Researcher: The surface this binder covers runs from an acidic helix to a patch of phenylalanines and neighbouring loops on the bacterial type III effector HopPmaJ. The binder is a helical minibinder of 84 residues.

Target sequence: MMTPEQFAERIGNDTSLDFEDTIAVIDAHFEYTPCAFRNGEQQNAAGENGGSCKILAFGQLMKLNEQQTLKCFGRFYQDVLATPEGSDHGNIRNFMRSGWSGVKFESEALKRI

Starting design: NDEGLTPRQRRERRLRQLEEEKRRVLQAYREHHERRVRQAAAAGASPAARARVADSDQYDEEEERLLRRLRDIAREMVRLERQQ

How are edits to it judged?

Modeller: Every structure and binding outcome here is computed, not measured. Each design is compared with the incumbent, the best so far, which at first is the starting design. In that complex, binder helix 1 lies against target Glu20 and Phe76, helix 2 and the following loop reach target Asp88, His89 and Ser52, and helix 3 covers target Met1 and the stretch from Glu20 to Glu31.

Researcher: Is Ala51 to Ile, in binder helix 2, harmful or helpful to the complex?

Modeller: Very harmful, by prediction. Ala51 rests against target Asp88, and with isoleucine the binder cannot be placed reliably. A branched side chain may need more room than this spot offers.

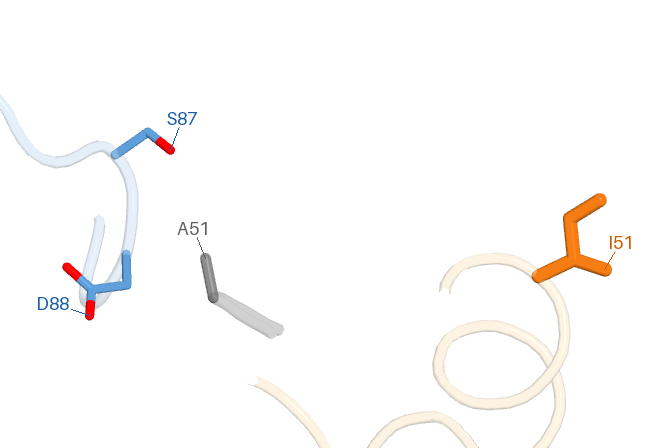
Ala51 to Ile, overlaid on the earlier pose, with the old side chain gray, the new one orange and target Ser87 and Asp88 blue. Each close-up shows one of several predicted models, with close polar atoms joined by dashes; a bond that most other predictions lack is treated as absent in the text.

Researcher: What is the expected affinity change for Leu26 to Arg, in helix 1?

Modeller: None to speak of. Arginine keeps leucine's contact with target Glu20 and adds a salt bridge to Asp21 and a hydrogen bond to the Ser16 backbone. However, binder Leu70 loses target Ala24 and binder Val78 loses target His29, which may offset the gains. Leucine stays.

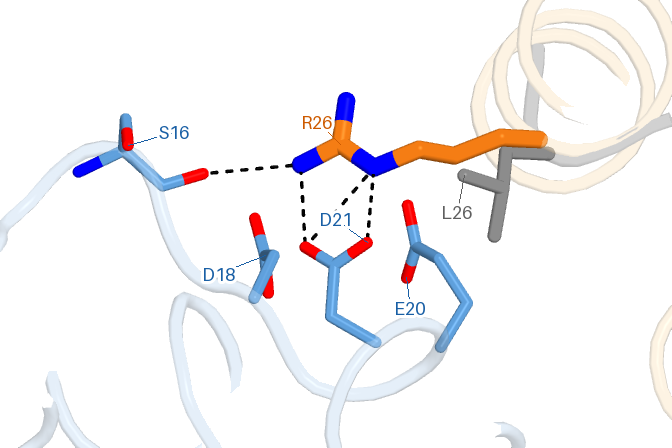
Leu26 to Arg, with target Ser16, Asp18, Glu20 and Asp21.

Researcher: Does Ala74 to Arg, in helix 3, strengthen the binder's hold?

Modeller: No, predicted binding gets far weaker. The alanine methyl sits against target Met1 and Ala28, and the arginine design has no dependable bound arrangement. A long, charged side chain probably cannot fit where the two proteins approach so closely.

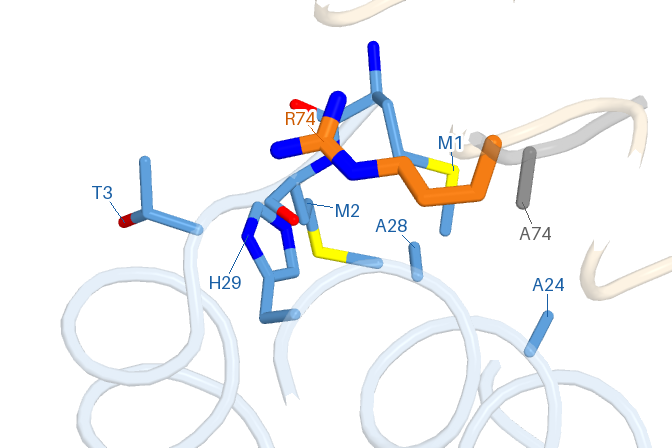
Ala74 to Arg, overlaid on the earlier pose, near target Met1, Ala24, Ala28 and His29.

Researcher: Characterise the binding outcome of Arg71 to Tyr, in the same helix.

Modeller: Severely impaired binding is predicted. Arg71 lies against target Asp27, whereas tyrosine yields no convincing complex. A rigid, neutral ring is plausibly a poor substitute for a flexible, positive chain beside that carboxylate.

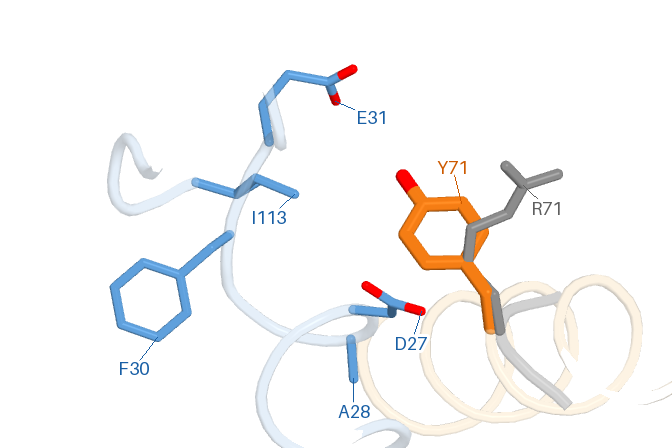
Arg71 to Tyr, overlaid on the earlier pose, near target Asp27, Ala28 and Glu31.

Researcher: Does Asp57 to His, in the binder's loop, help or harm the complex?

Modeller: It harms the modelled complex greatly. Asp57 touches target Asn49 and hydrogen-bonds to the backbone of Gly51 and Ser52, as well as the Ser52 side chain. With histidine, the binder's position becomes uncertain. A small carboxylate suits backbone amides at the start of a helix, and an imidazole probably cannot reproduce that fit.

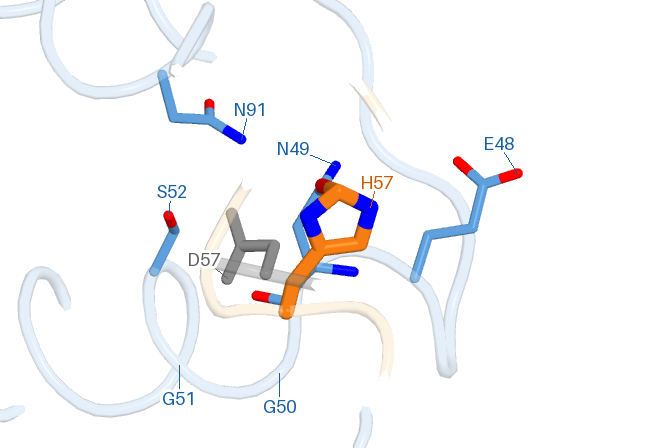
Asp57 to His, with target Asn49, Gly50, Gly51 and Ser52.

Researcher: What affinity change is expected from Ala54 to Gln, in helix 2?

Modeller: Essentially none is expected. Alanine only grazes target Phe76, Asp88 and His89. Glutamine hydrogen-bonds to His89, but through its own backbone, so the longer side chain seems to add little. The edit is not kept.

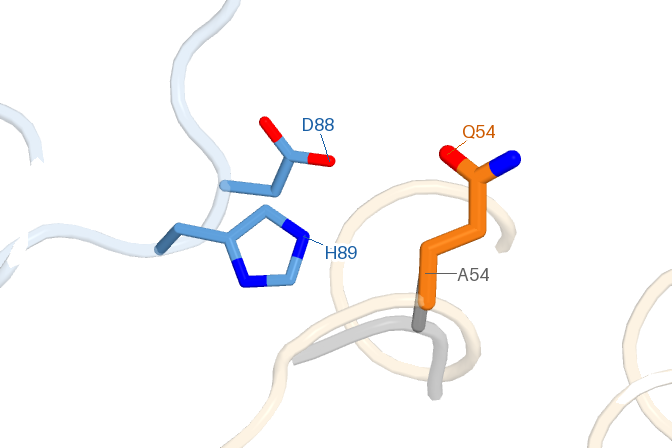
Ala54 to Gln, beside target Asp88 and His89.

Researcher: Does Asp55 to Asn, in the loop, tighten the hold on the target?

Modeller: No, computed binding gets weaker. Aspartate hydrogen-bonds to the backbone of target His89, while asparagine merely touches that residue. The two are nearly the same size, which suggests that the charged acceptor is what matters.

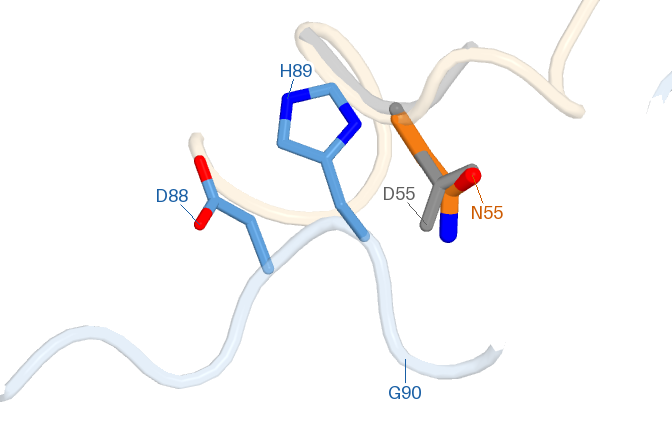
Asp55 to Asn, with target Asp88, His89 and Gly90.

Researcher: How would you characterise binding after binder Arg75 to Asn, in helix 3?

Modeller: Greatly impaired, in the prediction. This arginine hydrogen-bonds to the backbone of target Asp27 and Phe30, leans on Ala28 and forms a salt bridge with Glu31. Asparagine gives no trustworthy placement, presumably because it lacks the reach and charge to tie those groups together.

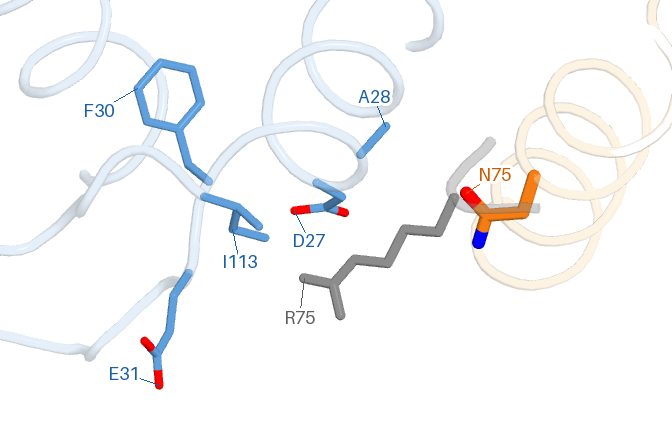
Binder Arg75 to Asn, with target Asp27, Ala28, Phe30 and Glu31.

Researcher: Is Leu26 to Ile harmful or helpful to the complex?

Modeller: Helpful, by a large predicted margin, and this design becomes the incumbent. Both side chains sit against target Glu20. Elsewhere, binder Ala74 gains contact with target Ala24, while binder Tyr59 leaves target Phe19. Branching nearer the backbone may shift how the helices settle, but these contacts do not explain so large a gain.

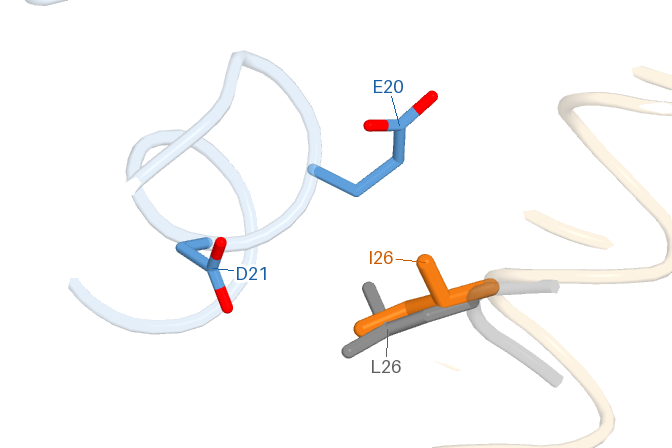
Leu26 to Ile, beside target Glu20 and Asp21.

Researcher: With Ile26 carried forward, what is the expected affinity change for His33 to Leu, in helix 1?

Modeller: A predicted decrease. Either residue touches target Phe76, but the surroundings shift. Binder Asp55 trades its hydrogen bond to target His89 for simple contact, binder Ala51 loses target Asp88, and target Phe19 meets binder Ser56 in place of Tyr29. Histidine may help keep the neighbouring loop aligned, and it stays.

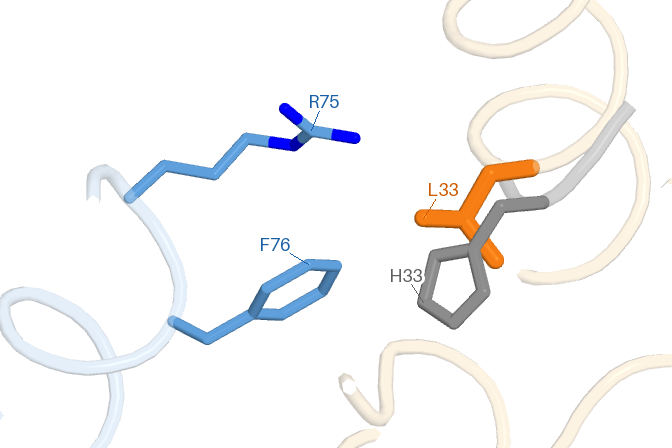
His33 to Leu, with target Arg75 and Phe76.

Researcher: Does Tyr29 to Met, also in helix 1, strengthen binding?

Modeller: No, modelled binding stays roughly where it was. Tyrosine touches target Phe19 and Glu20, and methionine keeps only Glu20. The ring's contact with Phe19 therefore looks dispensable, though the incumbent retains it.

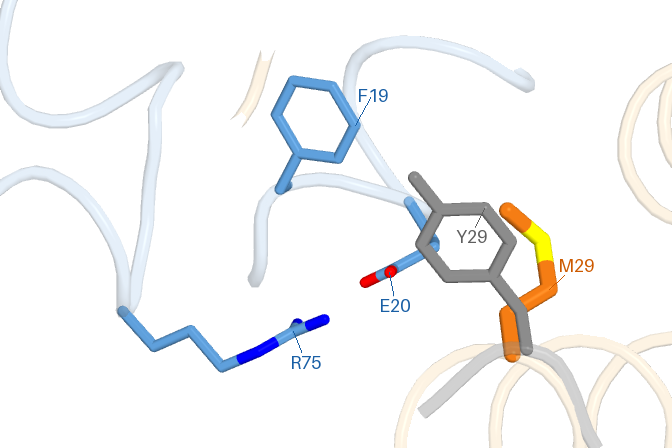
Tyr29 to Met, with target Phe19, Glu20 and Arg75.

Researcher: Characterise the outcome of Arg71 to Pro.

Modeller: Predicted binding is badly impaired. Where arginine meets target Asp27, proline leaves no credible docked structure. It removes the positive charge and, lacking a backbone amide hydrogen, probably distorts helix 3 as well.

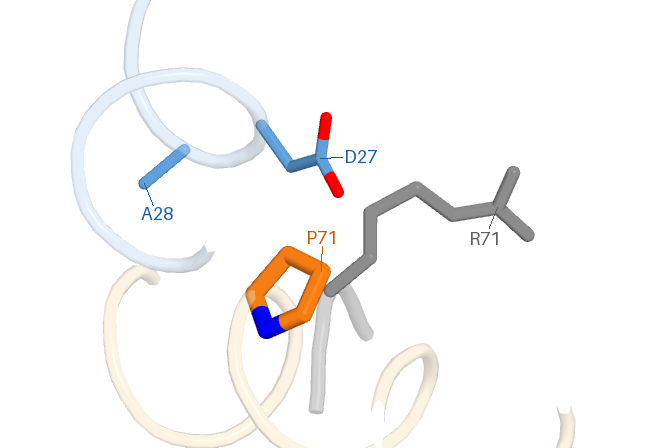
Arg71 to Pro, beside target Asp27 and Ala28.

Researcher: Is Ala51 to Tyr helpful or harmful?

Modeller: Strongly harmful to the computed complex. Alanine's contact with target Asp88 gives way to an unresolved binding position, as it does with isoleucine. An aliphatic and an aromatic replacement faring alike points to size as the likely problem.

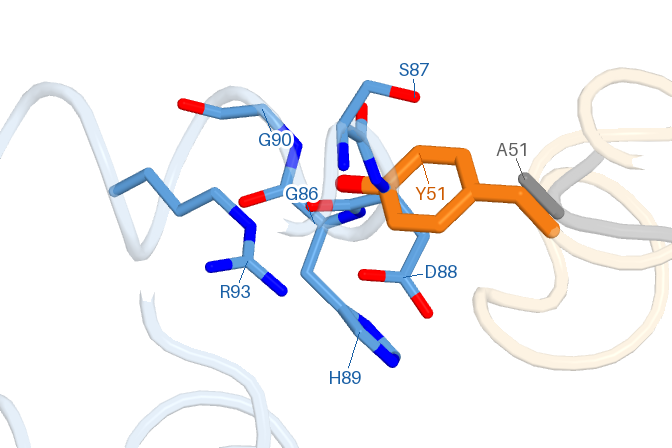
Ala51 to Tyr, overlaid on the earlier pose, near target Ser87, Asp88, His89 and Arg93.

Researcher: What is the expected affinity change for Ser56 to Phe, in the loop?

Modeller: An increase is predicted, making this the incumbent. Serine touches target Phe76 and hydrogen-bonds to His89 through both side chain and backbone. Phenylalanine keeps the backbone bond and nestles among target Phe19, Gly51, Ser52, Phe73, Phe76, His89 and Ile92. Filling this largely hydrophobic pocket apparently outweighs losing the hydroxyl.

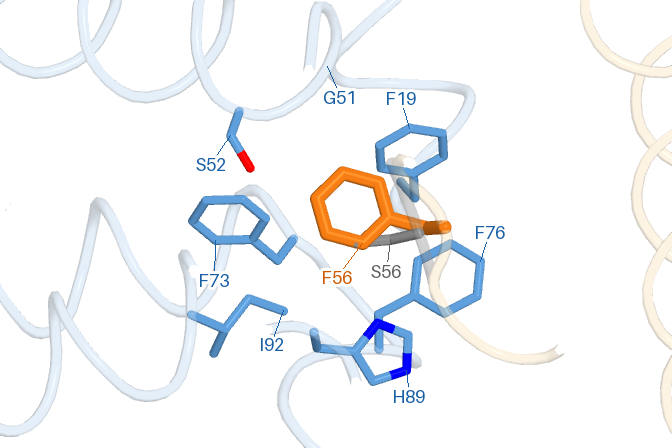
Ser56 to Phe, among target Phe19, Phe73, Phe76, His89 and Ile92.

Researcher: On the design carrying Ile26 and Phe56, does Phe56 to Ile strengthen the hold?

Modeller: No, binding is predicted to weaken. Isoleucine still reaches target Phe19, Phe73, Phe76 and His89, but loses Gly51, Ser52, Ile92 and the backbone hydrogen bond to His89. Its early branching may keep it from seating fully, so hydrophobicity alone seems insufficient.

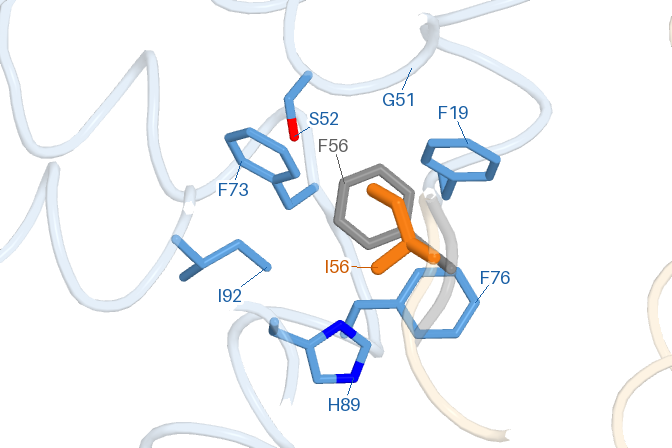
Phe56 to Ile, among target Phe19, Gly51, Phe73, Phe76, His89 and Ile92.

Researcher: How would you describe binding with Arg71 to Lys?

Modeller: About unchanged in the prediction, so arginine stays. Lysine lies against target Asp27 just as arginine does. Both are long, flexible and positive, which suggests that the guanidinium group itself is not required.

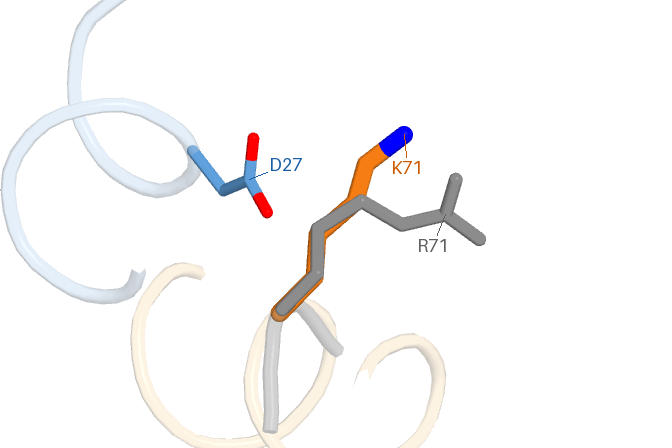
Arg71 to Lys, beside target Asp27.

Researcher: Is Arg71 to Asn harmful or helpful?

Modeller: Harmful, as modelled. Asparagine keeps the contact with target Asp27 and even adds a hydrogen bond. But binder Ala74 loses target Met1, binder Arg75 loses target Ala28, and the backbone bond to target His89 passes from binder Phe56 to Ala54. A short, neutral side chain seems unable to support the same seating as arginine or lysine.

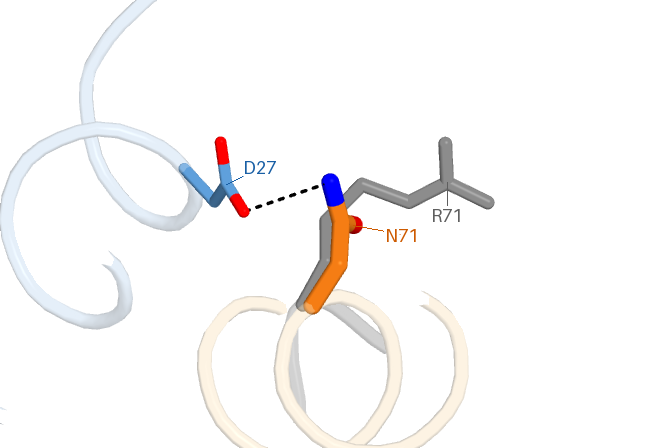
Arg71 to Asn, beside target Asp27.

Researcher: What change in affinity is expected for Tyr29 to Lys?

Modeller: No appreciable change is expected. Lysine gives up target Phe19 and forms a salt bridge with Glu20, but binder Arg30 loses its own bridge to that residue, and the new charge sits near target Arg75. In the loop, binder Asp57 gains packing against target Gly51 while binder Phe56 loses target Ser52. These exchanges seem to cancel, and tyrosine stays.

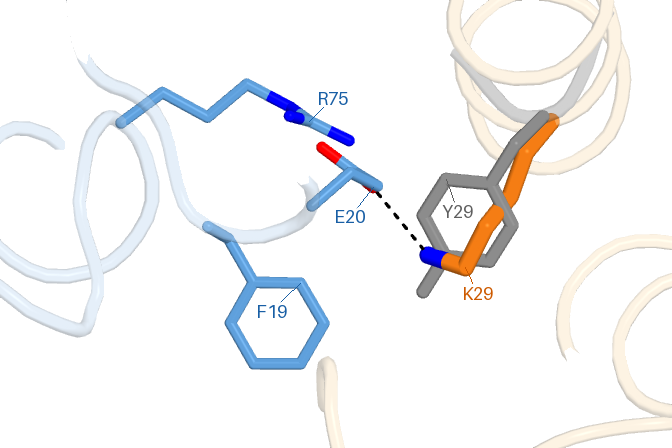
Tyr29 to Lys, with target Phe19, Glu20 and Arg75.

Researcher: Does Phe56 to Leu strengthen the binder's grip?

Modeller: No, predicted binding stays about level, and phenylalanine is kept. Leucine preserves the backbone bond to target His89 and every pocket contact except Ser52. Unlike isoleucine, it reaches target Gly51 and Ile92, perhaps because it branches one carbon further out, as phenylalanine does.

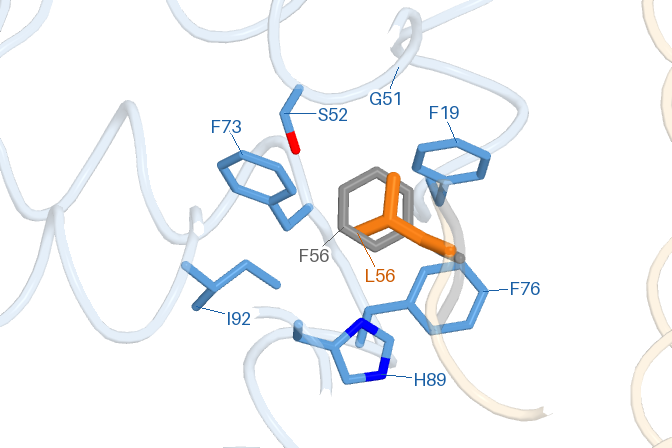
Phe56 to Leu, among target Phe19, Gly51, Phe73, Phe76, His89 and Ile92.

Researcher: Which design ranks highest overall?

Modeller: The one carrying Leu26 to Ile and Ser56 to Phe. Its predicted binding is far better than the starting design's, and its interface is modelled with confidence.

Its sequence: NDEGLTPRQRRERRLRQLEEEKRRVIQAYREHHERRVRQAAAAGASPAARARVADFDQYDEEEERLLRRLRDIAREMVRLERQQ

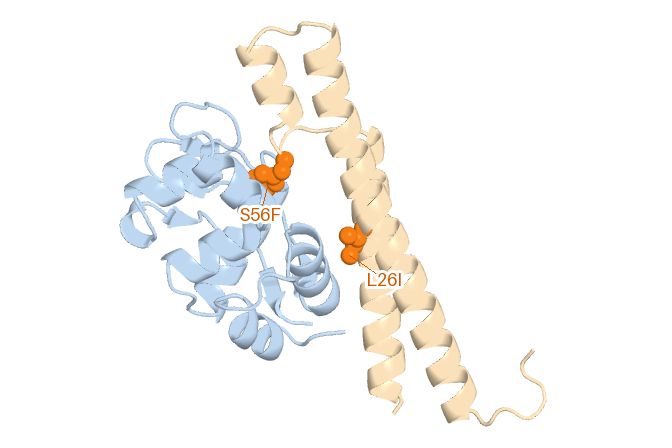
The whole final complex, with the target pale blue, the binder pale orange and the side chains of binder Ile26 and Phe56 as orange spheres.

Researcher: What does this target want from a binder?

Modeller: The predictions favor a loop that combines a hydrophobic plug with polar anchors. Binder position 56 takes phenylalanine or leucine in the pocket lined by target Phe19, Phe73, Phe76 and Ile92, where serine and isoleucine do less well. On either side, binder Asp55 and Asp57 hydrogen-bond to the target's backbone and are best left as aspartates.

Along helix 3, they favor a long, positive side chain at binder position 71 beside target Asp27, and arginine at 75 to reach target Glu31 and the nearby backbone. In helix 1, they favor isoleucine at 26, against target Glu20, and histidine at 33, against target Phe76, while position 29 accepts tyrosine, methionine or lysine.

They argue against bulk in place of binder Ala51 or Ala74, against tyrosine, proline or asparagine at 71, and against counting a new salt bridge or hydrogen bond as a gain before checking what the rest of the interface gives up.